# Minibinder variants against a bacterial GCN5-related N-acetyltransferase

A tryptophan marks this site on a bacterial GCN5-related N-acetyltransferase, sitting on a helix that runs beside the protein's N-terminal strand. None of the binders described here was made or assayed, and all structures and outcomes are computed.

Target sequence: MNISIAATDDEIAACYPIMHQLRPHLTQSEFVPRIRRLMEMGYRLAALTDEGEVVAVAGFRFGENLAWGRFLYVDDLVTDANRRSRGYGSALLNWLKQHAAAAGCDQLHLDSGTWRKDAHRFYEREGMRLSSFHFVSAVRAE

Starting binder: GLSLAEIREAKKTGALSSAEIARELVEALRRKKGFDPAVADRLEAFLARLGDDRRANVLSSAIDLALYEDDPAELSRRVERLVAYNEAQERSQ

In silico complex, binder last:
Amino acid sequence: MNISIAATDDEIAACYPIMHQLRPHLTQSEFVPRIRRLMEMGYRLAALTDEGEVVAVAGFRFGENLAWGRFLYVDDLVTDANRRSRGYGSALLNWLKQHAAAAGCDQLHLDSGTWRKDAHRFYEREGMRLSSFHFVSAVRAE
Amino acid sequence: GLSLAEIREAKKTGALSSAEIARELVEALRRKKGFDPAVADRLEAFLARLGDDRRANVLSSAIDLALYEDDPAELSRRVERLVAYNEAQERSQ
Repeated sequence: MNISIAATDDEIAACYPIMHQLRPHLTQSEFVPRIRRLMEMGYRLAALTDEGEVVAVAGFRFGENLAWGRFLYVDDLVTDANRRSRGYGSALLNWLKQHAAAAGCDQLHLDSGTWRKDAHRFYEREGMRLSSFHFVSAVRAE
Repeated sequence: GLSLAEIREAKKTGALSSAEIARELVEALRRKKGFDPAVADRLEAFLARLGDDRRANVLSSAIDLALYEDDPAELSRRVERLVAYNEAQERSQ
């Protein structure tokens, strides 16, 4: 199995079938342009490949704020639903942690929807703790 | 010696073993003017004592650090932090 940051349009496009499982609103034709736009703002896309196929993906960003110091924030983390229990999630999360440490980050952060109970159990098993609540408000007038 | 881009491709396709990738990466870092040779030695020693799966995982991060950081002094610091983090994880296992 291999983990790398997707750099070419083909490498980004190969992530779509897995990312779509987490983000079903995304269409195939809009995916590469959308990822490129996010990359302009600091987003990076890591792909885990096994036997020639992308089987897990993570979208992440580096940041800094007063509360957390320097951090890596994981926006998206998904393993192929058809290939669970093969250690892909753990391998990718461990890669993210070591990548954050190498970059000089103090912490790795993510949010997970309150309904994603299997994901919450996974994060706790991987040594993460629930630290705060995430609140959202729509701000568009439309 | 292979370039960083060639090392990345060889790892992705499985054309080289994790031990061969480790050797090529360390050689590429040693050729990089301004990269700290003590950090290259530390990375080499650390990678050599890992099993294949663990080595491949660490190499995935090390290759991407090298591809995305052009400043050899900063790259040296990042590689050193990568090794230190993974050594600390071994002690907590």

In the starting model, binder helix 1 met the target's strand at N2 and I5 and formed salt bridges with target E11. Helix 4 spanned the strand and the target helix carrying W95, Q98 and H99. Helix 5 covered the end of that helix, from target K97 to G104.

## Variant 1: R8->F, R78->I, R81->Y

Predicted affinity fell sharply with R8->F in helix 1 and R78->I and R81->Y in helix 5. Binder R8 had bonded to target E11 and the I5 backbone, R78 had rested on target A102 and A103, and R81 had bonded to the A102 backbone. No reliable pose emerged. Losing the arginines' polar bonds was a plausible cause, but the three mutations could not be separated.

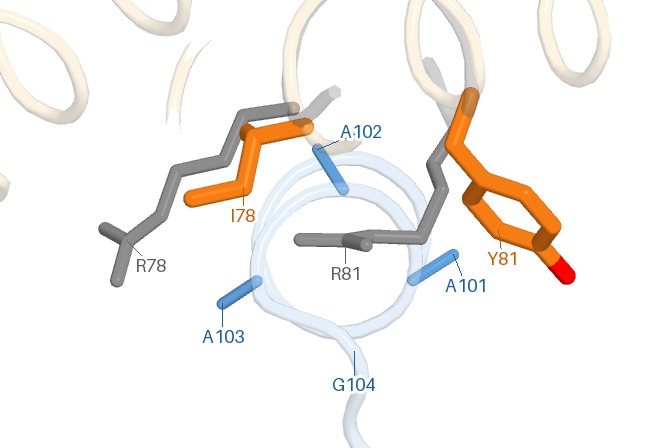
R81->Y and R78->I near target A101 to G104, with old side chains gray, new ones orange and target residues blue. Here and below, any dashes link polar atoms that lie close in one sampled model; a bond that most other predictions lack is treated as absent in the text.

## Variant 2: K11->L, V58->T, N86->Q

Together, K11->L, V58->T and N86->Q were predicted to impair binding. Binder K11 in helix 1 had hydrogen-bonded to target N2, and N86 in helix 5 to target Q98, which V58 in helix 4 only grazed. Leucine's side chain cannot replace the lysine's bond, though the complex was too uncertain to assign a cause.

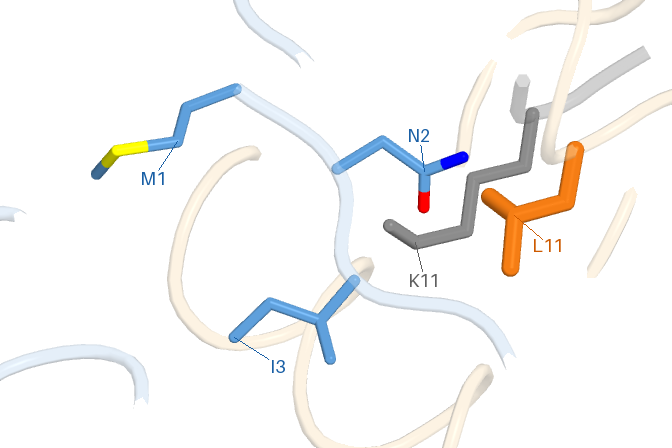
K11->L beside target M1, N2 and I3.

## Variant 3: K11->Q, S60->D, S61->E

With K11->Q, S60->D and S61->E, predicted affinity fell steeply. Binder K11 had bonded to target N2, while the helix 4 serines S60 and S61 had bonded to the target's I3 backbone and H99, respectively. The variant could not be placed with confidence. Glutamate may have been too large for the serine's space against target W95 and Q98.

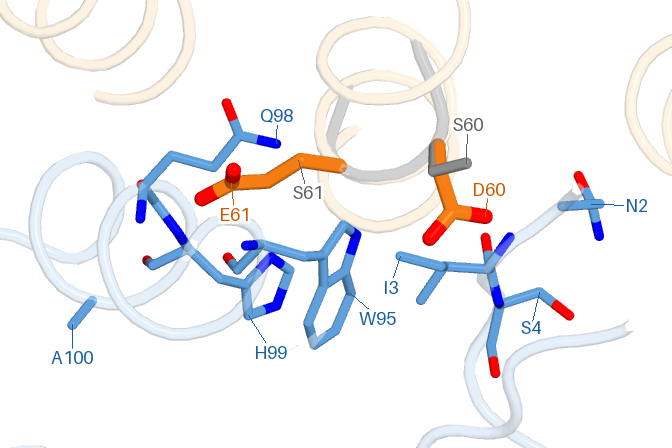
S61->E and S60->D laid onto the earlier pose, near target N2, I3, W95, Q98 and H99.

## Variant 4: S60->N

On its own, S60->N was predicted to improve binding. Asparagine kept serine's packing and hydrogen bond at target I3 and also reached target N2. Binder D64 gained contact with target S4, while binder S61 lost target W95 and H99, and binder L65 lost H99. Fuller coverage of the strand apparently outweighed those losses. This variant replaced the start as the current lead.

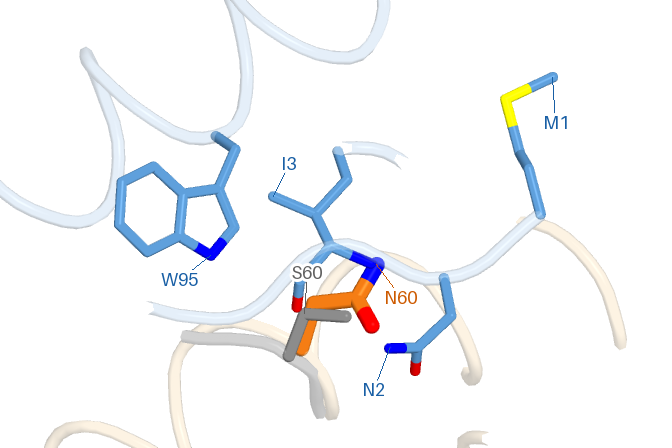
S60->N among target M1, N2, I3 and W95.

## Variant 5: N60->D

Predicted affinity held steady with N60->D. Aspartate, close to asparagine in shape, kept the contacts with target N2 and I3, including the backbone bond, suggesting that size mattered more than charge here. New contacts elsewhere, with target A91, W95 and Q98, brought no net advantage, and N60 stayed.

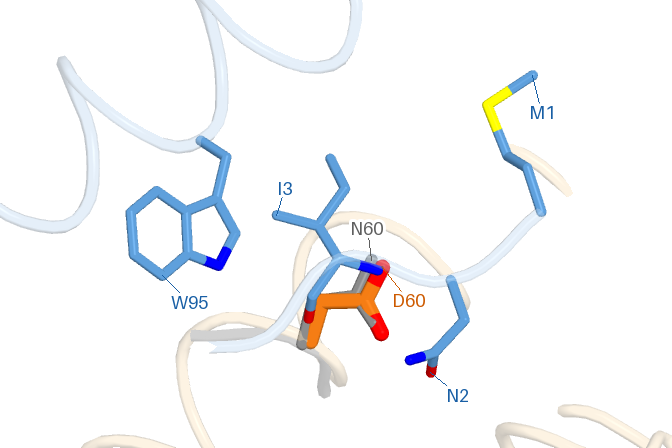
N60->D among target M1, N2, I3 and W95.

## Variant 6: A5->E, N57->E, R78->S

The combination of A5->E, N57->E and R78->S was predicted to impair binding. Binder position 5 had no lasting target contact in either form, and position 57 still only brushed target Q98. S78 gave up target A103 but kept A102 and bonded to its backbone. These contacts did not clearly explain the result, although all three mutations made the binder more negative.

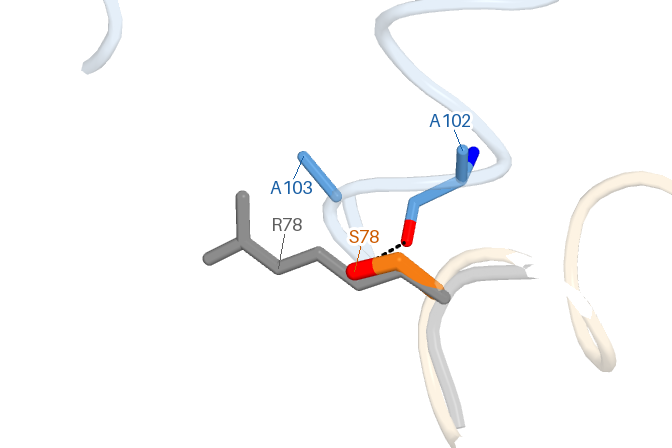
R78->S beside target A102 and A103.

## Variant 7: K32->Q

K32->Q left predicted affinity essentially unchanged. Neither side chain made steady contact with the target from this binder loop, so the charge probably mattered little. Binder L65 regained contact with target H99, but the mutation was not kept.

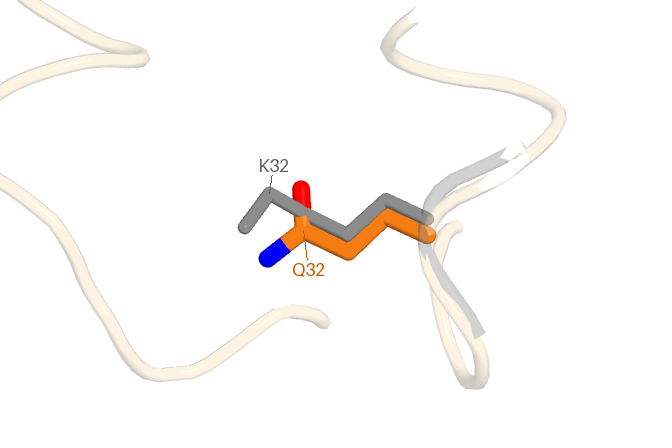
K32->Q, with no target residue close enough to be drawn.

## Variant 8: K12->V

Predicted affinity fell with K12->V in helix 1. In the current lead, the lysine lightly touched target N2 and E11, whereas valine grazed only N2. A long, positive side chain may help near the acidic E11 even without a steady salt bridge.

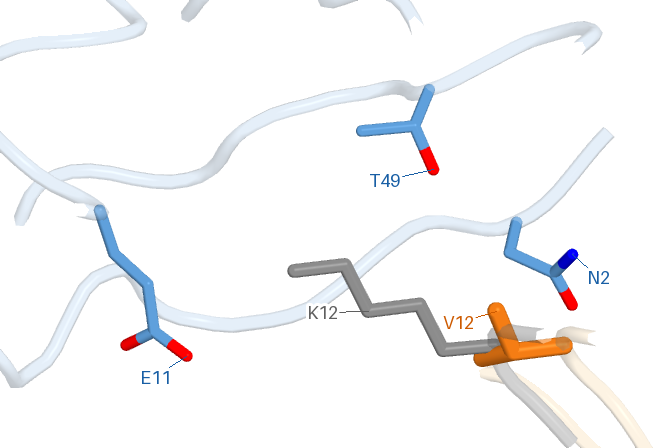
K12->V near target N2, E11 and T49.

## Variant 9: D64->W

D64->W in helix 4 was predicted to impair binding severely. Aspartate had lain against target S4 and I5 and hydrogen-bonded to the I5 backbone. Tryptophan gave no dependable pose. Its bulky ring cannot accept a hydrogen bond as a carboxylate does, and may also have crowded the strand.

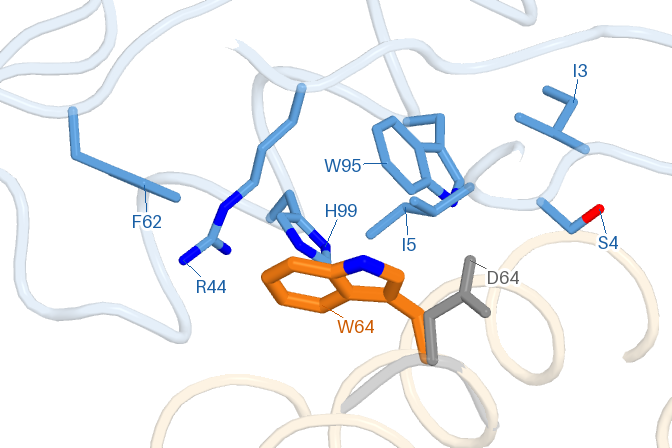
D64->W laid onto the earlier pose, near target I3, S4, I5, W95 and H99.

## Variant 10: D64->E

Predicted affinity rose with D64->E. Glutamate preserved the contacts with target S4 and I5, backbone bond included, and added packing against target W95. The backbone of binder N60 also gained a hydrogen bond to W95. The extra methylene probably let one side chain engage strand and helix more comfortably. The current lead now carried N60 and E64.

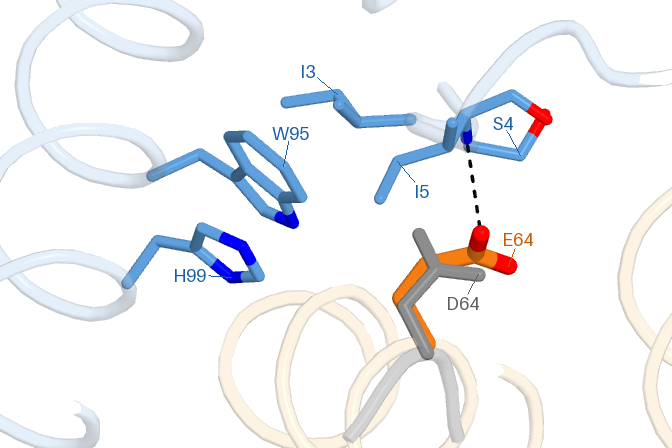
D64->E among target I3, S4, I5, W95 and H99.

## Variant 11: K11->N

K11->N was predicted to impair binding. The lysine's hydrogen bond to target N2 dwindled to a glancing contact, presumably because asparagine lacked the reach. Binder R78 also lost target A103, and a salt bridge between binder K12 and target E11 did not make up the difference.

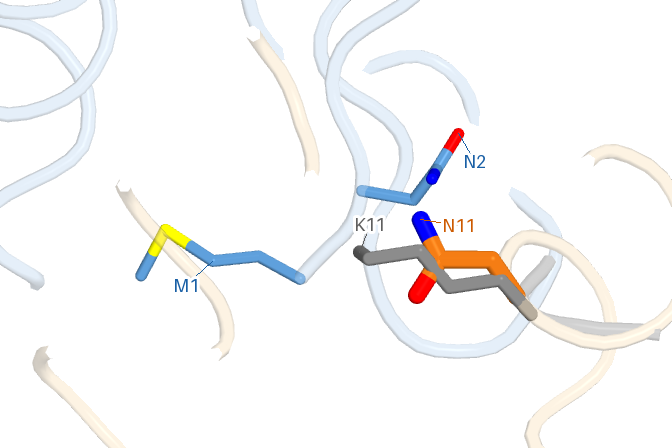
K11->N beside target M1 and N2.

## Variant 12: V58->N, N60->F, Y85->M

After V58->N, N60->F and Y85->M, predicted affinity fell a long way. Binder V58 had been marginal, but N60 had bonded to the target strand, and Y85 in helix 5 had covered target K97, Q98 and A101. No trustworthy complex was obtained. Losing either the polar group at 60 or the broad ring at 85 could have contributed.

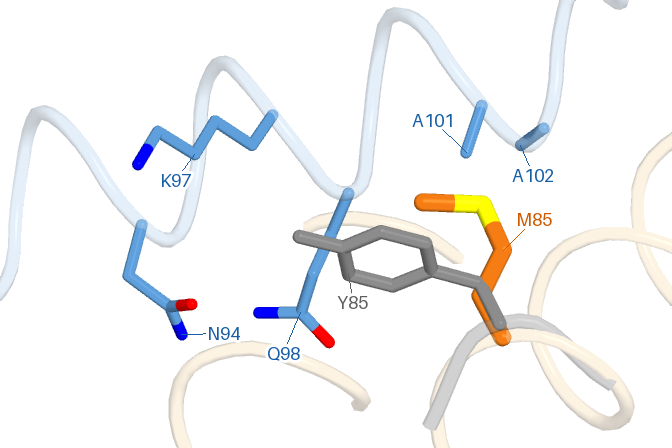
Y85->M laid onto the earlier pose, near target N94, K97, Q98, A101 and A102.

## Variant 13: N60->M, Y68->K, R78->Y

N60->M, Y68->K and R78->Y were jointly predicted to impair binding greatly. The old side chains had met the target at N2 and I3, at I5, and at A102 and A103, respectively. The new pose was unreliable. Methionine is a poor substitute for asparagine's hydrogen bond to the strand, but its share of the loss was not isolated.

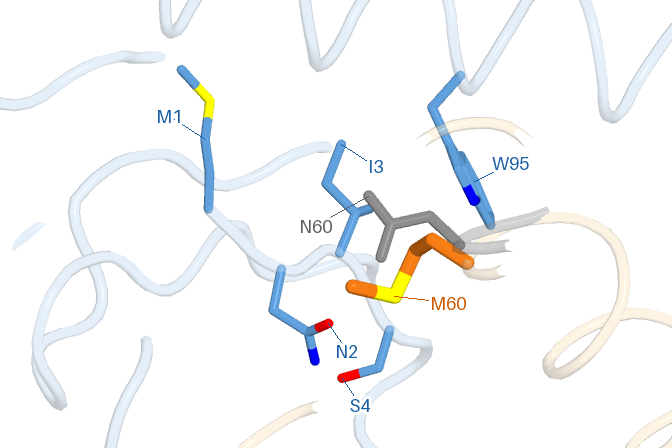
N60->M laid onto the earlier pose, near target M1 to S4 and W95.

## Variant 14: L65->V, R78->A, N86->T

With L65->V, R78->A and N86->T, predicted affinity rose. Binder L65 had packed against target A102, while V65 only skimmed it and H99. A78 kept target A102 but lost A103, and T86 gave up the hydrogen bond to target Q98. Meanwhile, binder Q89 gained a bond to target N94.

The mutated residues' own contacts did not explain the gain. Shorter side chains may have let helix 5 settle differently, but no single mutation could be credited. All three joined the current lead.

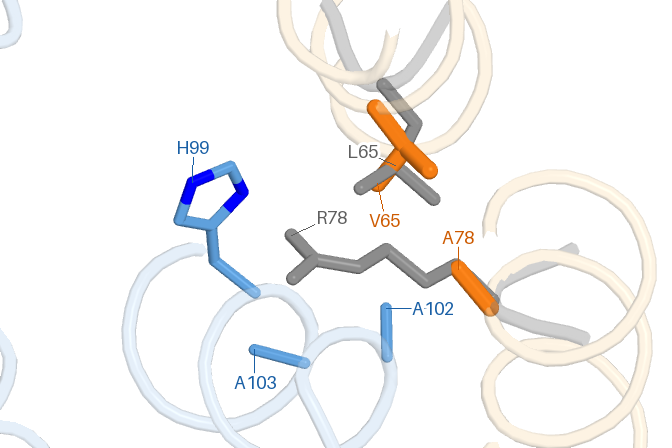
R78->A and L65->V beside target H99, A102 and A103.

## Variant 15: E64->D

The reversion E64->D made predicted affinity fall sharply. Aspartate still touched target S4, I5 and W95 and bonded to the I5 backbone, and binder K12 gained a salt bridge to target E11. The contacts therefore did not account for the loss. Glutamate may reach the same partners with better geometry, consistent with variant 10.

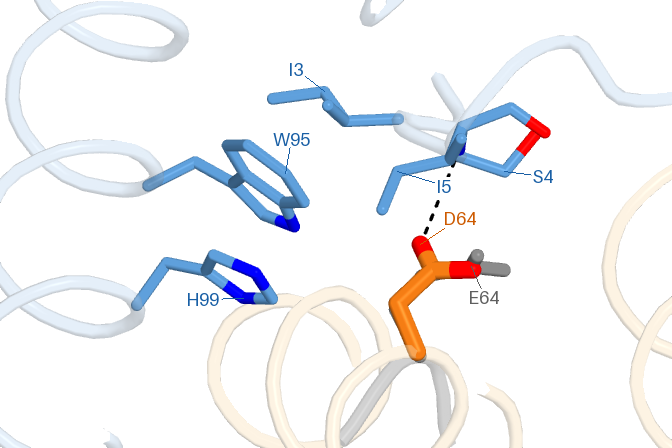
E64->D among target I3, S4, I5, W95 and H99.

## Variant 16: R8->K, N57->L, N60->T

Combining R8->K, N57->L and N60->T was predicted to impair binding strongly. Binder K8 kept the bond to the target's I5 backbone but lost arginine's links to S4 and E11. T60 touched target I3 and bonded to W95, but lost N2 and the I3 backbone bond. Binder L57 made only faint contacts. The binder shifted, and its K12 and E64 lost target N2 and S4, suggesting a looser hold along the strand.

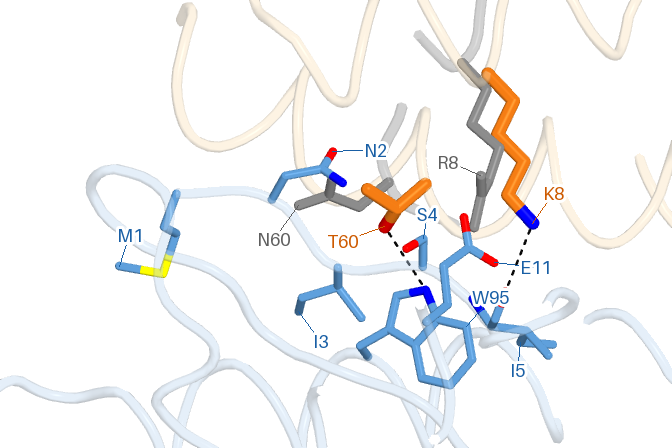
N60->T and R8->K near target M1 to I5, E11 and W95.

## Variant 17: K12->R

No appreciable change in predicted affinity followed K12->R. Arginine lay against target N2 just as lysine had. Alongside the valine result, this suggested that either long, positive side chain suited the position. The current lead kept K12.

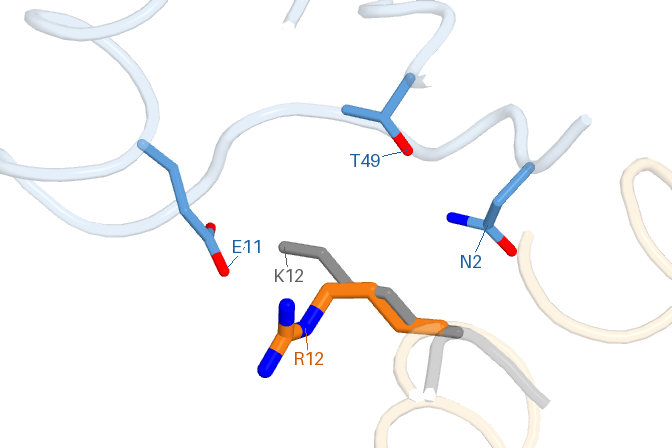
K12->R near target N2, E11 and T49.

## Variant 18: A10->R, S61->I, Y68->R

Predicted affinity fell with A10->R, S61->I and Y68->R. Binder position 10 stayed clear of the target. I61 traded serine's hydrogen bond to target Q98 for wider packing across W95, Q98 and H99, and R68 lost tyrosine's contact with target I5.

The binder moved, and its R8 and K11 lost their bonds to target I5, E11 and N2, though binder K12 and N57 formed new ones. Added bulk at 61 may have caused the shift, but it was not tried alone.

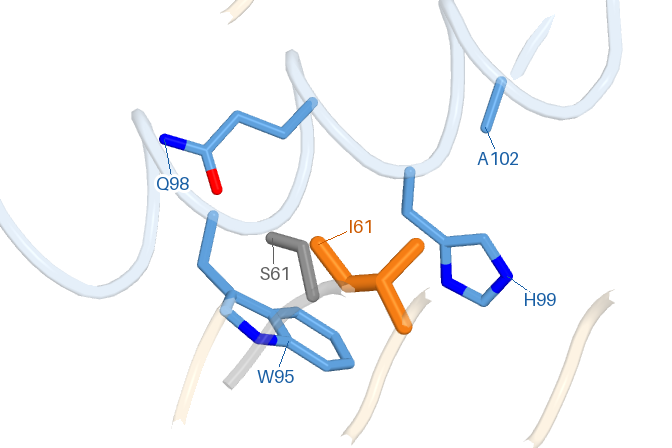
S61->I against target W95, Q98, H99 and A102.

## Variant 19: Y68->Q

Y68->Q was predicted to leave binding about the same. Glutamine rested on target I5 as tyrosine had, and binder K12 gained a salt bridge to target E11. An aromatic ring seemed unnecessary at this spot in helix 4, but the current lead retained Y68.

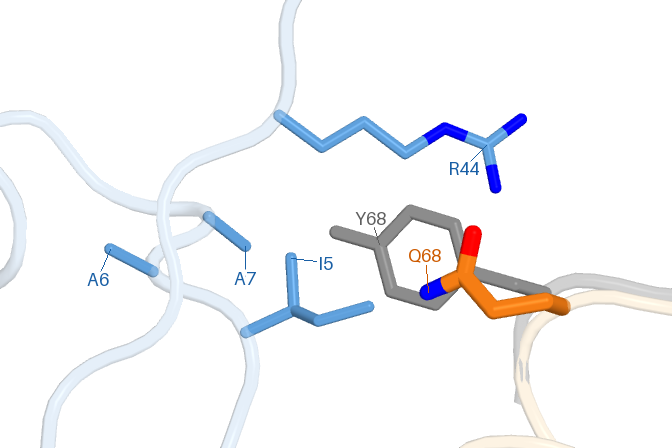
Y68->Q near target I5, A6, A7 and R44.

## The final design

Variant 14 ranked best overall, with predicted affinity far above that of the start. It carried S60->N, D64->E, L65->V, R78->A and N86->T, and its interface was modelled with confidence.

Final binder: GLSLAEIREAKKTGALSSAEIARELVEALRRKKGFDPAVADRLEAFLARLGDDRRANVLNSAIEVALYEDDPAELSRAVERLVAYTEAQERSQ

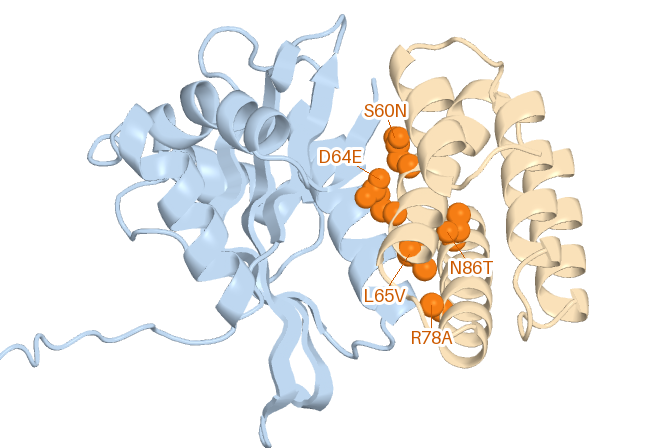
The whole final complex, with the target pale blue, the binder pale orange and side chains that differ from the start as orange spheres.

## What this target wants from a binder

The predictions favored polar side chains of well-matched length along the target's N-terminal strand. Binder position 60 did best with asparagine or aspartate, bonded to the target's I3 backbone. Position 64 favored glutamate, which bonded to the I5 backbone while touching target W95. In helix 1, the preferred set was R8 reaching target S4, I5 and E11, K11 bonded to target N2, and lysine or arginine at 12.

Against the target helix, the best model placed binder S61, L82 and Y85 around Q98, with binder R81 bonded to the A102 backbone and Q89 to target N94 and Q98. None of these binder positions was varied alone. The binder's compact V65, A78 and T86 were favored as a group.

The predictions disfavored tryptophan or aspartate at binder position 64 and shorter, uncharged replacements for K11 and K12. Less certainly, since the evidence came from combined mutations, they argued against large hydrophobic residues at 60, bulkier residues at 61, and replacing R8, R81 or Y85.